User: The target is Immunity protein 50 from an unclassified Pseudomonas, possibly just one domain of it.

Target sequence: MNVVDMIDGNLFLKKLFPDGLAGPLYLGQFGLAGAGRFSMNIHTRQRPAIEVAKWGIYGKHYDVIVIELLGCGVRNVSIENWINADYAVFDFSKEGQDIRIAASGAEWAFEATVASFNFQRCSTYIDGEPEEH

Starting nanobody, numbered sequentially: QVQLVESGGGLVQAGGSLRLSCAASESVTGIVVMGWFRQAPGPEREFVATIVWSNGGTYYRNSVKGRFTISRDNAKNTVYLQMNNMKPEDTAVYYCAAEIRSRIRGKLPKLYWGQGTQVTVSS

Folding the sequences together gives this model.
């Protein structure tokens, strides 16, 4: 099941990515609020299938799309060594009625179990050229 | 220095198979994902397939699902694309891509490209 199919209010996302999000996804932020509410953003380098006038030209004016999500039903959050956390490829999977969200690096880990998440908006930026050695 | 070297391209008849390889420089560490994009005549490079380096998770463009298989050999810093039941519309320059963790903490992994390899499918 593609992550887009797990997101409520996904009509615009399906126009952008009619075949779903097929490349790696990066979780930039995950924020907790009371009563089991949360926020997160997902970064993708995937070229959208449509042009969005305010974003300009993919590859020239932007090369990353940020997908902003709000959600509910956070049941469990496990965080190891968050001081070492960085952008990571996140895994999204169904666990019964819930969604498991997980990522890790060399010395850190993140896991959450949530009931649902809802599309809010997209933003874009340019990440630019490869890092120099 | 990051270098990606593709091989395995060429000419194949419709219905045939081809296997692409892409090796990242052996000194490279911190590969997050590797994958393949392609560019037919025209302005845009389209996604084909990626594989997550740590766990082997795979993603495919819908039009190649069931026909193409991406795989990896972590020890050799190498990704492979097995392309079966090829069609004329698969004709393109295939580019290897890698997202490699930045040396600067807090920055998104950087995207690197190979030089490309031509794949041509004849009718």
């Amino acid at each position: 099941m593609n992550v887009v199919d797990m997101i409520d209010g996904n009509l615009f996302l399906k126009k952008l990515f009619p075949d779903g999000l097929a490349g790696p996804l990066y979780l930039g932020q995950f924020g907790l609020a009371g009563a089991g509410r949360f926020s997160m953003n997902i970064h993708t380098r995937q070229r959208p299938a449509i042009e969005v006038a305010k974003w300009g030209i993919y590859g020239k004016h932007y090369d990353v799309i940020v997908i902003e999500l709000l959600g509910c039903g956070v049941r469990n959050v496990s965080i190891e060594n968050w001081i070492n956390a960085d952008y990571a490829v996140f895994d999204f999977s169904k666990e019964g009625q819930d969604i498991r969200i997980a990522a890790s690096g060399a010395e850190w880990a993140f896991e959450a179990t949530v009931a649902s998440f809802n599309f809010q908006r997209c933003s874009t930026y340019i990440d630019g050229e490869p890092e120099e050695h | 220095q990051v270098q990606l070297v593709e091989s395995g391209g060429g000419l194949v008849q419709a219905g045939g198979s081809l296997r692409l390889s892409c090796a990242a420089s052996e000194s490279v560490t911190g590969i997050v994902v590797m994958g393949w994009f392609r560019q037919a005549p025209g302005p845009e490079r389209e996604f084909v397939a990626t594989i997550v380096w740590s766990n082997g998770g795979t993603y495919y463009r819908n039009s190649v699902k069931g026909r193409f298989t991406i795989s990896r050999d972590n020890a050799k810093n190498t990704v492979y694309l097995q392309m079966n039941n090829m069609k004329p519309e698969d004709t393109a320059v295939y580019y290897c891509a890698a997202e490699i963790r930045s040396r600067i903490r807090g920055k998104l992994p950087k995207l690197y490209w190979g030089q490309g390899t031509q794949v041509t499918v004849s009718s």

The structures and binding changes discussed here are a computational model's predictions, not observations.

Does the binder mutation V52E improve predicted binding?

Model: No, it is a regression. V52, in CDR2, packs against target V89, and the variant has no reliable pose. Glutamate may suit that hydrophobic contact poorly, and nearby target D91 could repel it.

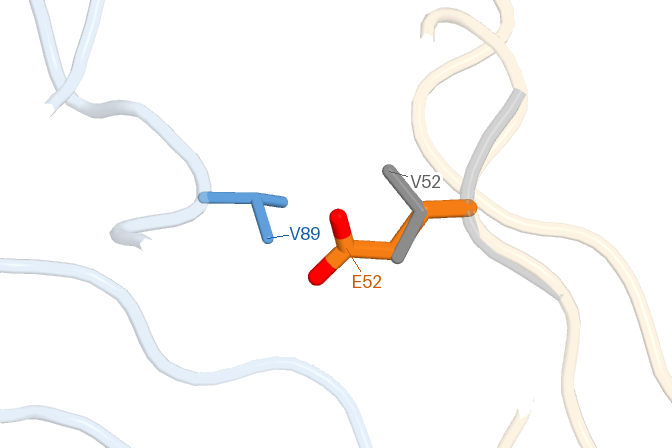
V52E overlaid on the earlier pose beside V89, with the old side chain gray, the new one orange and target residues blue. Here and below, any dashes link polar atoms that lie close in one sampled model; some don't hold up in repeat predictions, and the text doesn't count them.

User: Would you expect V33I+G106S to loosen the hold?

Model: Yes, the predicted hold loosens. V33 in CDR1 rests on target P24, and the backbone of G106 in CDR3 hydrogen-bonds to target D86. Both mutations add bulk, but the variant's placement is uncertain and neither can be blamed alone.

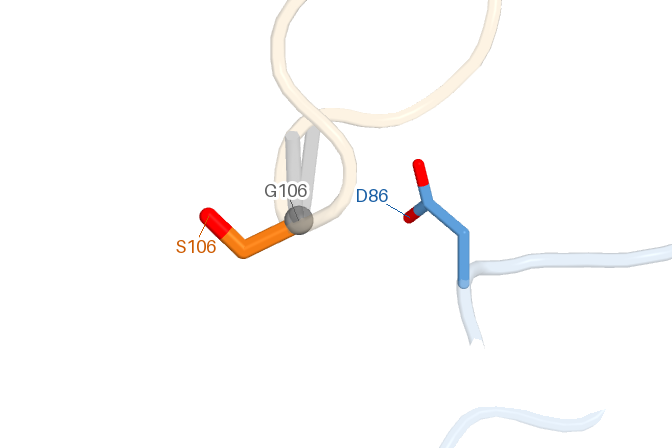
G106S overlaid on the earlier pose, with target D86.

User: Which direction does binding move with V33K?

Model: Downward, in the prediction, and no dependable pose emerges. A long, charged lysine probably fits badly where the compact valine meets target P24.

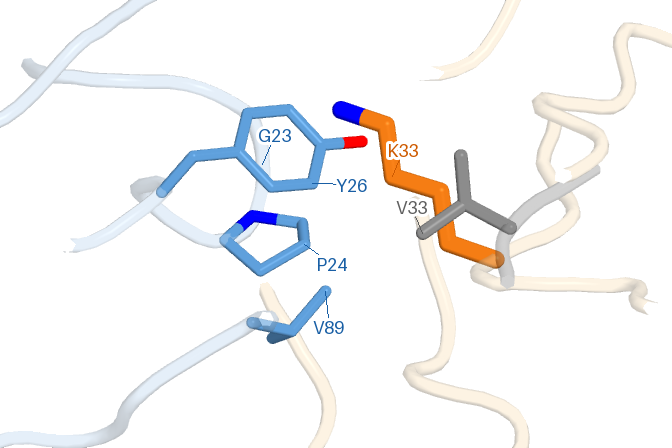
V33K with target G23, P24, Y26 and V89.

User: Is V52R+K110E an improvement?

Model: No, predicted binding is neither better nor worse. R52 keeps the packing on target V89 and adds a salt bridge to target D91. In CDR3, K110 grazes target R45 and P130, while E110 grazes only R45. The bridge brings no net gain, though the two mutations could offset each other.

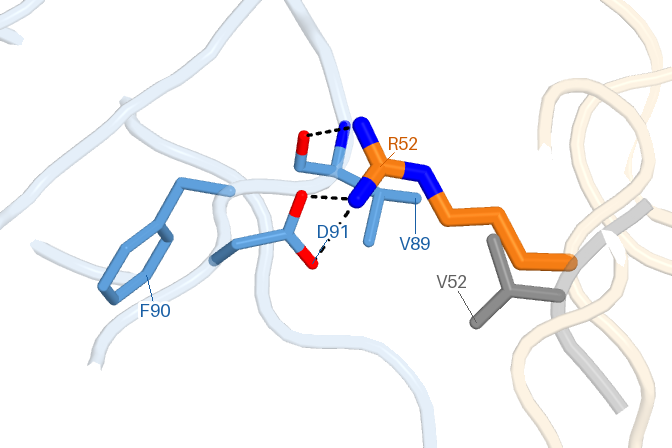
V52R with target V89, F90 and D91.

User: Would L111F+Y112T loosen the hold?

Model: Yes, it is predicted to loosen. In CDR3, L111 only brushes target R45, and Y112 has no stable target contact. The variant cannot be placed reliably, and those sparse contacts do not explain the loss.

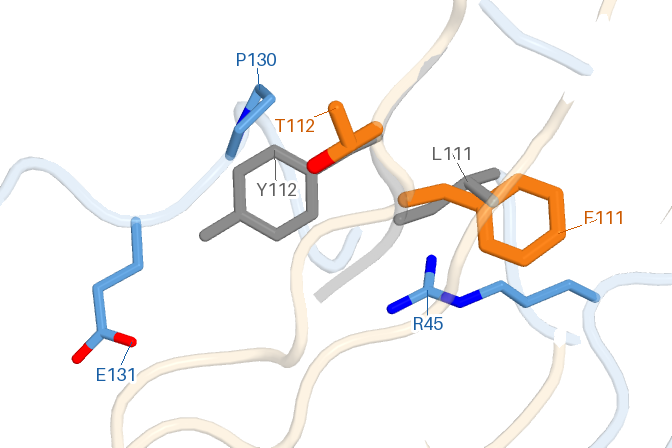
L111F+Y112T overlaid on the earlier pose, with target R45, P130 and E131.

User: Where does binding go with P109N+Y112R?

Model: Downward, by the model, with no trustworthy pose. P109 in CDR3 lies against target Y26, and its backbone hydrogen-bonds to target R45. Losing its rigid ring may unsettle both contacts, but Y112, which has no lasting contact, changes too.

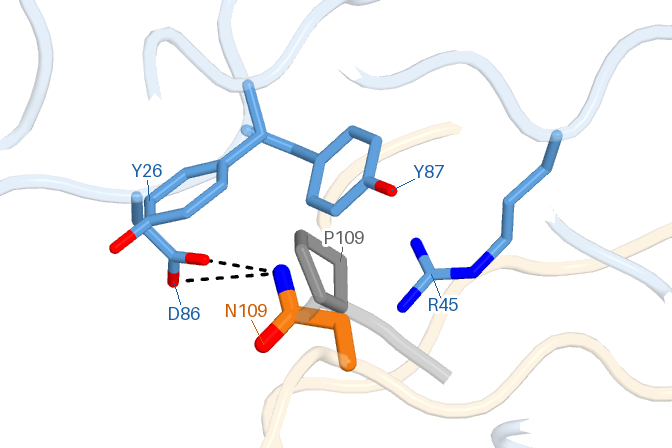
P109N with target Y26, R45, D86 and Y87.

User: Does K110P improve binding?

Model: Yes, the predicted improvement is large, and this becomes the current lead. P110 only skims target R45, much as lysine does, but binder L108 now packs against R45. Proline may stiffen the loop in a useful shape, and it also removes a positive charge near that arginine.

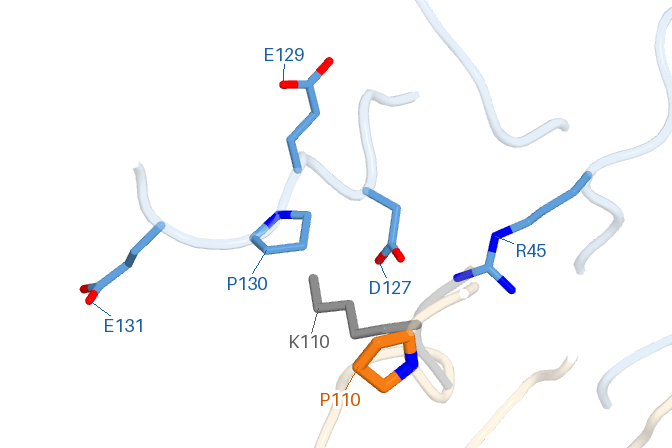
K110P with target R45, D127, E129, P130 and E131.

User: Would you expect R101F to loosen the current lead's hold?

Model: Yes, the expected hold is far looser. R101 in CDR3 forms a salt bridge with target D86 and a hydrogen bond to the backbone of target Y87. Phenylalanine can make neither, which probably explains why no convincing pose appears.

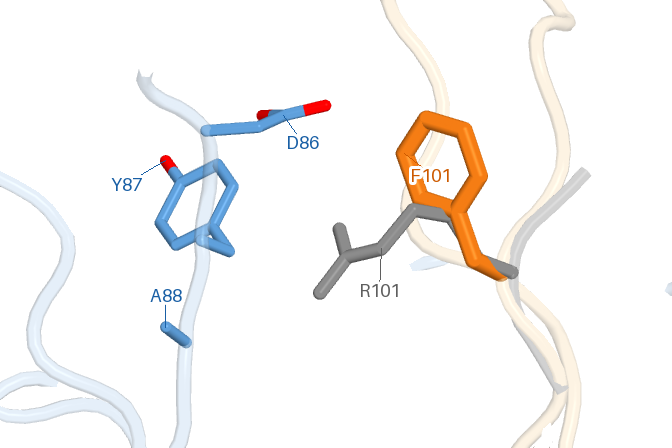
R101F overlaid on the earlier pose, with target D86, Y87 and A88.

User: Which way does binding move with L111R?

Model: Upward, in the prediction, so L111R joins K110P in the current lead. Like leucine here, arginine packs against target R45, although it brings like charges together. Binder P110 and Y112 gain packing on target P130, while binder E99 loses its packing on target Y26. The new contacts may outweigh those costs.

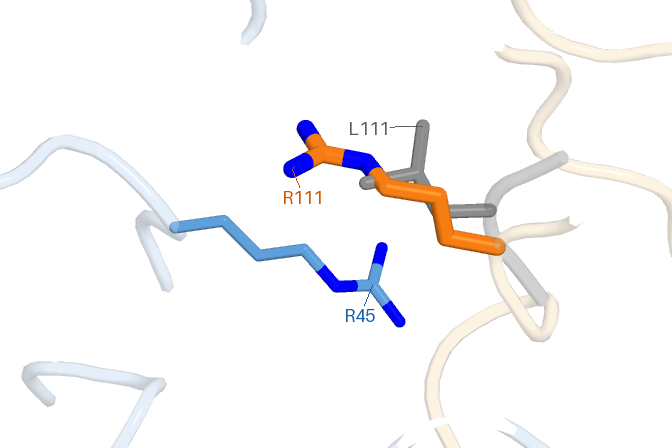
L111R with target R45.

User: Is I104V an improvement?

Model: No, computed binding is about the same, so the current lead stays. I104 in CDR3 just reaches target D86, and the shorter valine makes no consistent contact. Binder R105 also loses a hydrogen bond to the backbone of target N84. Neither contact seems to matter much.

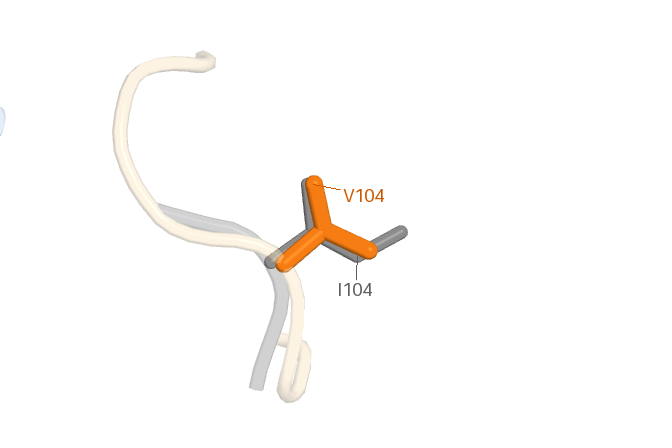
I104V, with no target residue close enough to draw.

User: Would G30S+L108I loosen the hold?

Model: No, the predicted hold tightens, and both mutations enter the current lead. Position 30 in CDR1 has no steady contact either way. I108 fills the same site as leucine, against target Y26, H43, R45, V64 and Y87, and binder K107 gains a salt bridge to target D127. Isoleucine may seat the loop better in this partly aromatic site, but its effect cannot be separated from that of G30S.

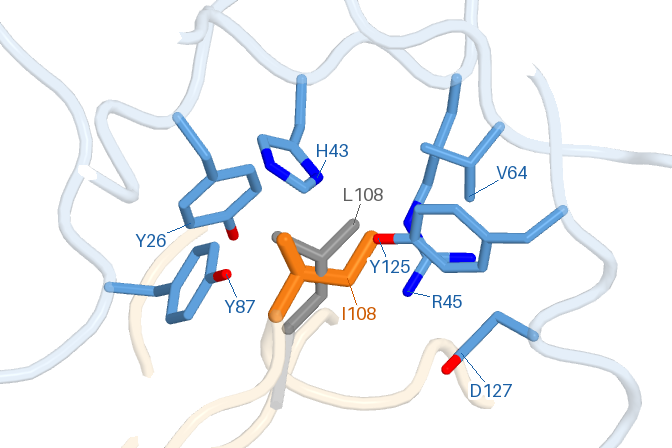
L108I with target Y26, H43, R45, V64, Y87, Y125 and D127.

User: Which direction does binding take with P109L?

Model: Sharply downward, in the model, and the pose is unresolved. Leucine is hydrophobic but lacks the ring that probably holds this position against target Y26, with its backbone set to bond to target R45.

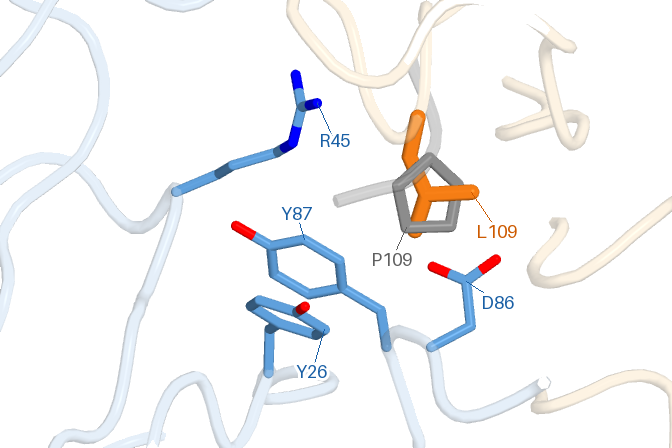
P109L with target Y26, R45, D86 and Y87.

User: Does P109Q improve binding?

Model: No, it is a large predicted regression, again without a credible pose. Polar glutamine fares as poorly as leucine, suggesting that proline's shape and rigidity matter beside target Y26 and R45.

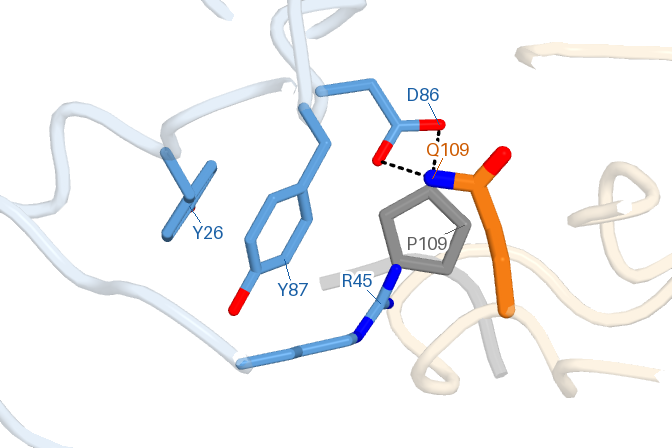
P109Q with target Y26, R45, D86 and Y87.

User: Would you expect S102Y+P109W to loosen the hold?

Model: Yes, the predicted hold weakens greatly, and the variant has no settled placement. S102 in CDR3 makes no persistent contact in the current lead, whereas P109 engages target Y26 and R45. Losing proline is the likelier cause, though the added tyrosine could contribute.

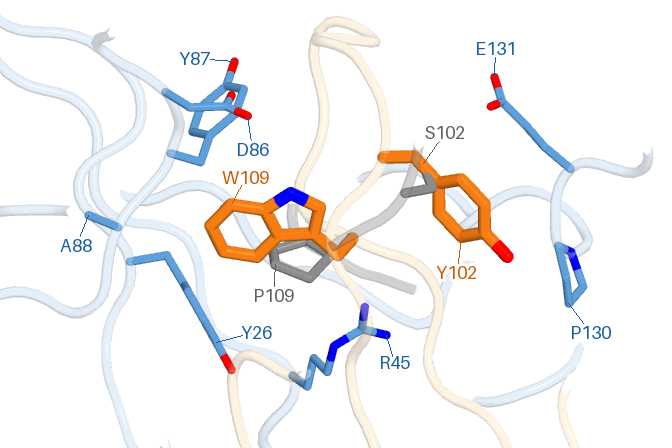
S102Y+P109W with target Y26, R45, D86, Y87, A88, P130 and E131.

User: Which way does R105L move binding?

Model: Downward, as computed. R105 in CDR3 hydrogen-bonds to the backbone of target I83 and A85 and packs on target D86. Leucine keeps only the packing, and the bridge from binder K107 to target D127 also disappears. This spot appears to need a side chain that donates hydrogen bonds.

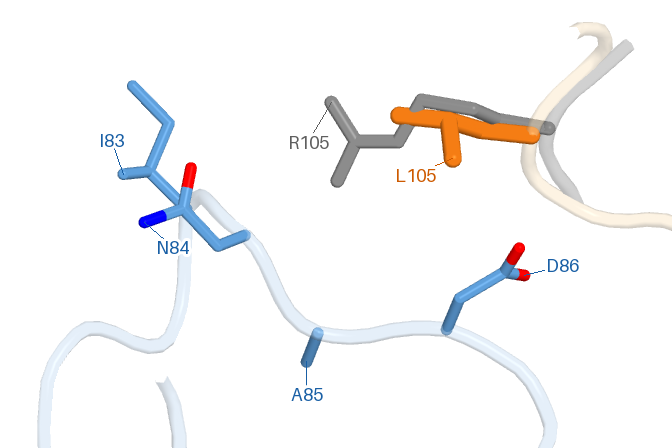
R105L with target I83, N84, A85 and D86.

User: Is R101F an improvement on the current lead, with the mutations it now carries?

Model: No, it is again a large predicted regression. This time there is a pose: F101 lies against target D86, without arginine's salt bridge or its bond to the target Y87 backbone. Binder R105 also loses its bond to target A85, and binder K107 its bridge to target D127. R101 therefore seems to support a wider polar network.

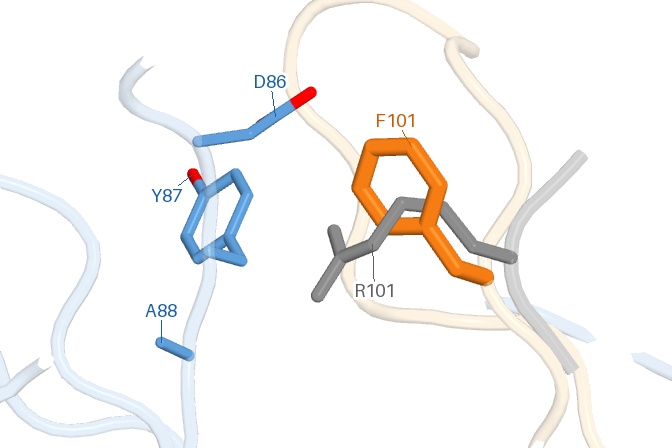
R101F with target D86, Y87 and A88.

User: Would T50I+P109W loosen the hold?

Model: Yes, the modelled hold loosens greatly. In CDR2, I50 turns a light touch on target P24 into packing. W109 keeps proline's contacts with target Y26 and R45 and adds target Y87.

However, the pose shifts. Binder F47, Y59 and E99 gain packing on target G23, V89 and Y26 respectively, while binder V32, V33 and Y59 lose it on target Y26, P24 and G23. The added bulk may displace CDR1, though neither mutation is isolated here.

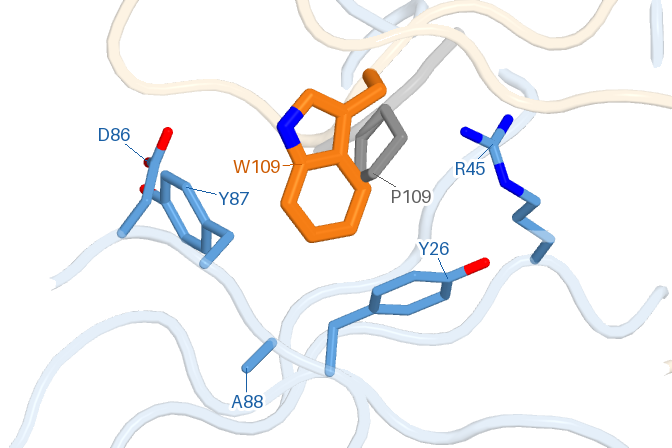
P109W with target Y26, R45, D86, Y87 and A88.

User: Which direction does binding move with V33T?

Model: Upward, in the prediction, making this the current lead. Valine packs on target P24, whereas threonine only brushes target P24, Y26 and V89. Meanwhile binder F47 gains packing on target A22 and G23, and binder T50 on P24. Threonine is close to valine in size, and its lighter contact may let those residues settle closer.

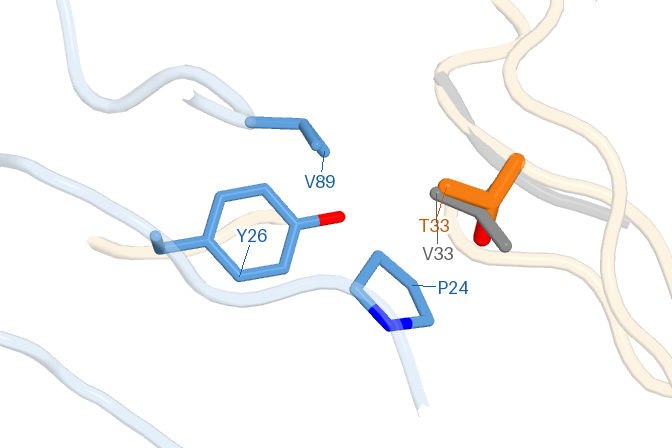
V33T with target P24, Y26 and V89.

User: Which design is best overall?

Model: The one carrying G30S+V33T+L108I+K110P+L111R. It is predicted to bind far better than the start, and its modelled interface is confident.

Final sequence: QVQLVESGGGLVQAGGSLRLSCAASESVTSIVTMGWFRQAPGPEREFVATIVWSNGGTYYRNSVKGRFTISRDNAKNTVYLQMNNMKPEDTAVYYCAAEIRSRIRGKIPPRYWGQGTQVTVSS

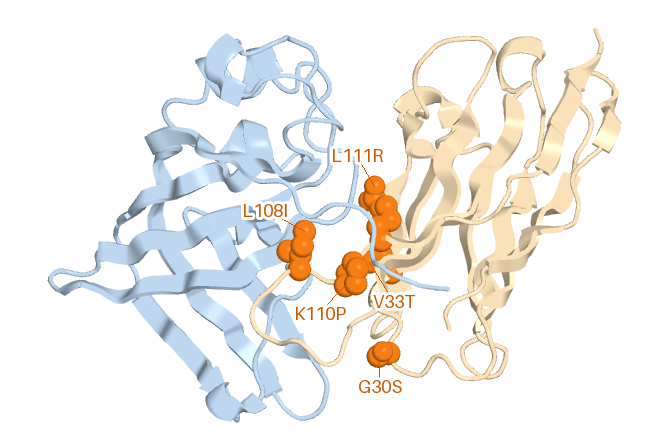
The whole final complex, with the target pale blue, the binder pale orange and side chains that differ from the start as orange spheres.

User: What does this target want from a binder?

Model: The predictions favor a CDR3 that combines polar anchors with a rigid packing segment. Arginines at binder 101 and 105 engage target D86 and the nearby backbone. A branched hydrophobic residue at 108 fills the site around target Y26, V64 and Y87, followed by prolines at 109 and 110. Arginine is favored at 111 despite its closeness to target R45. Binder E44, E99 and K107 pair with target R47, R45 and D127 respectively, though no step tests them directly.

Around target A22 to P24, the predictions favor a compact threonine at binder 33, with F47, T50 and Y59 providing the packing. Binder V32 rests on target Y26, and V52 on target V89.

They argue against replacing P109, putting hydrophobic residues in place of R101 or R105, and introducing lysine at 33 or glutamate at 52. An added contact or salt bridge does not by itself mean better predicted binding.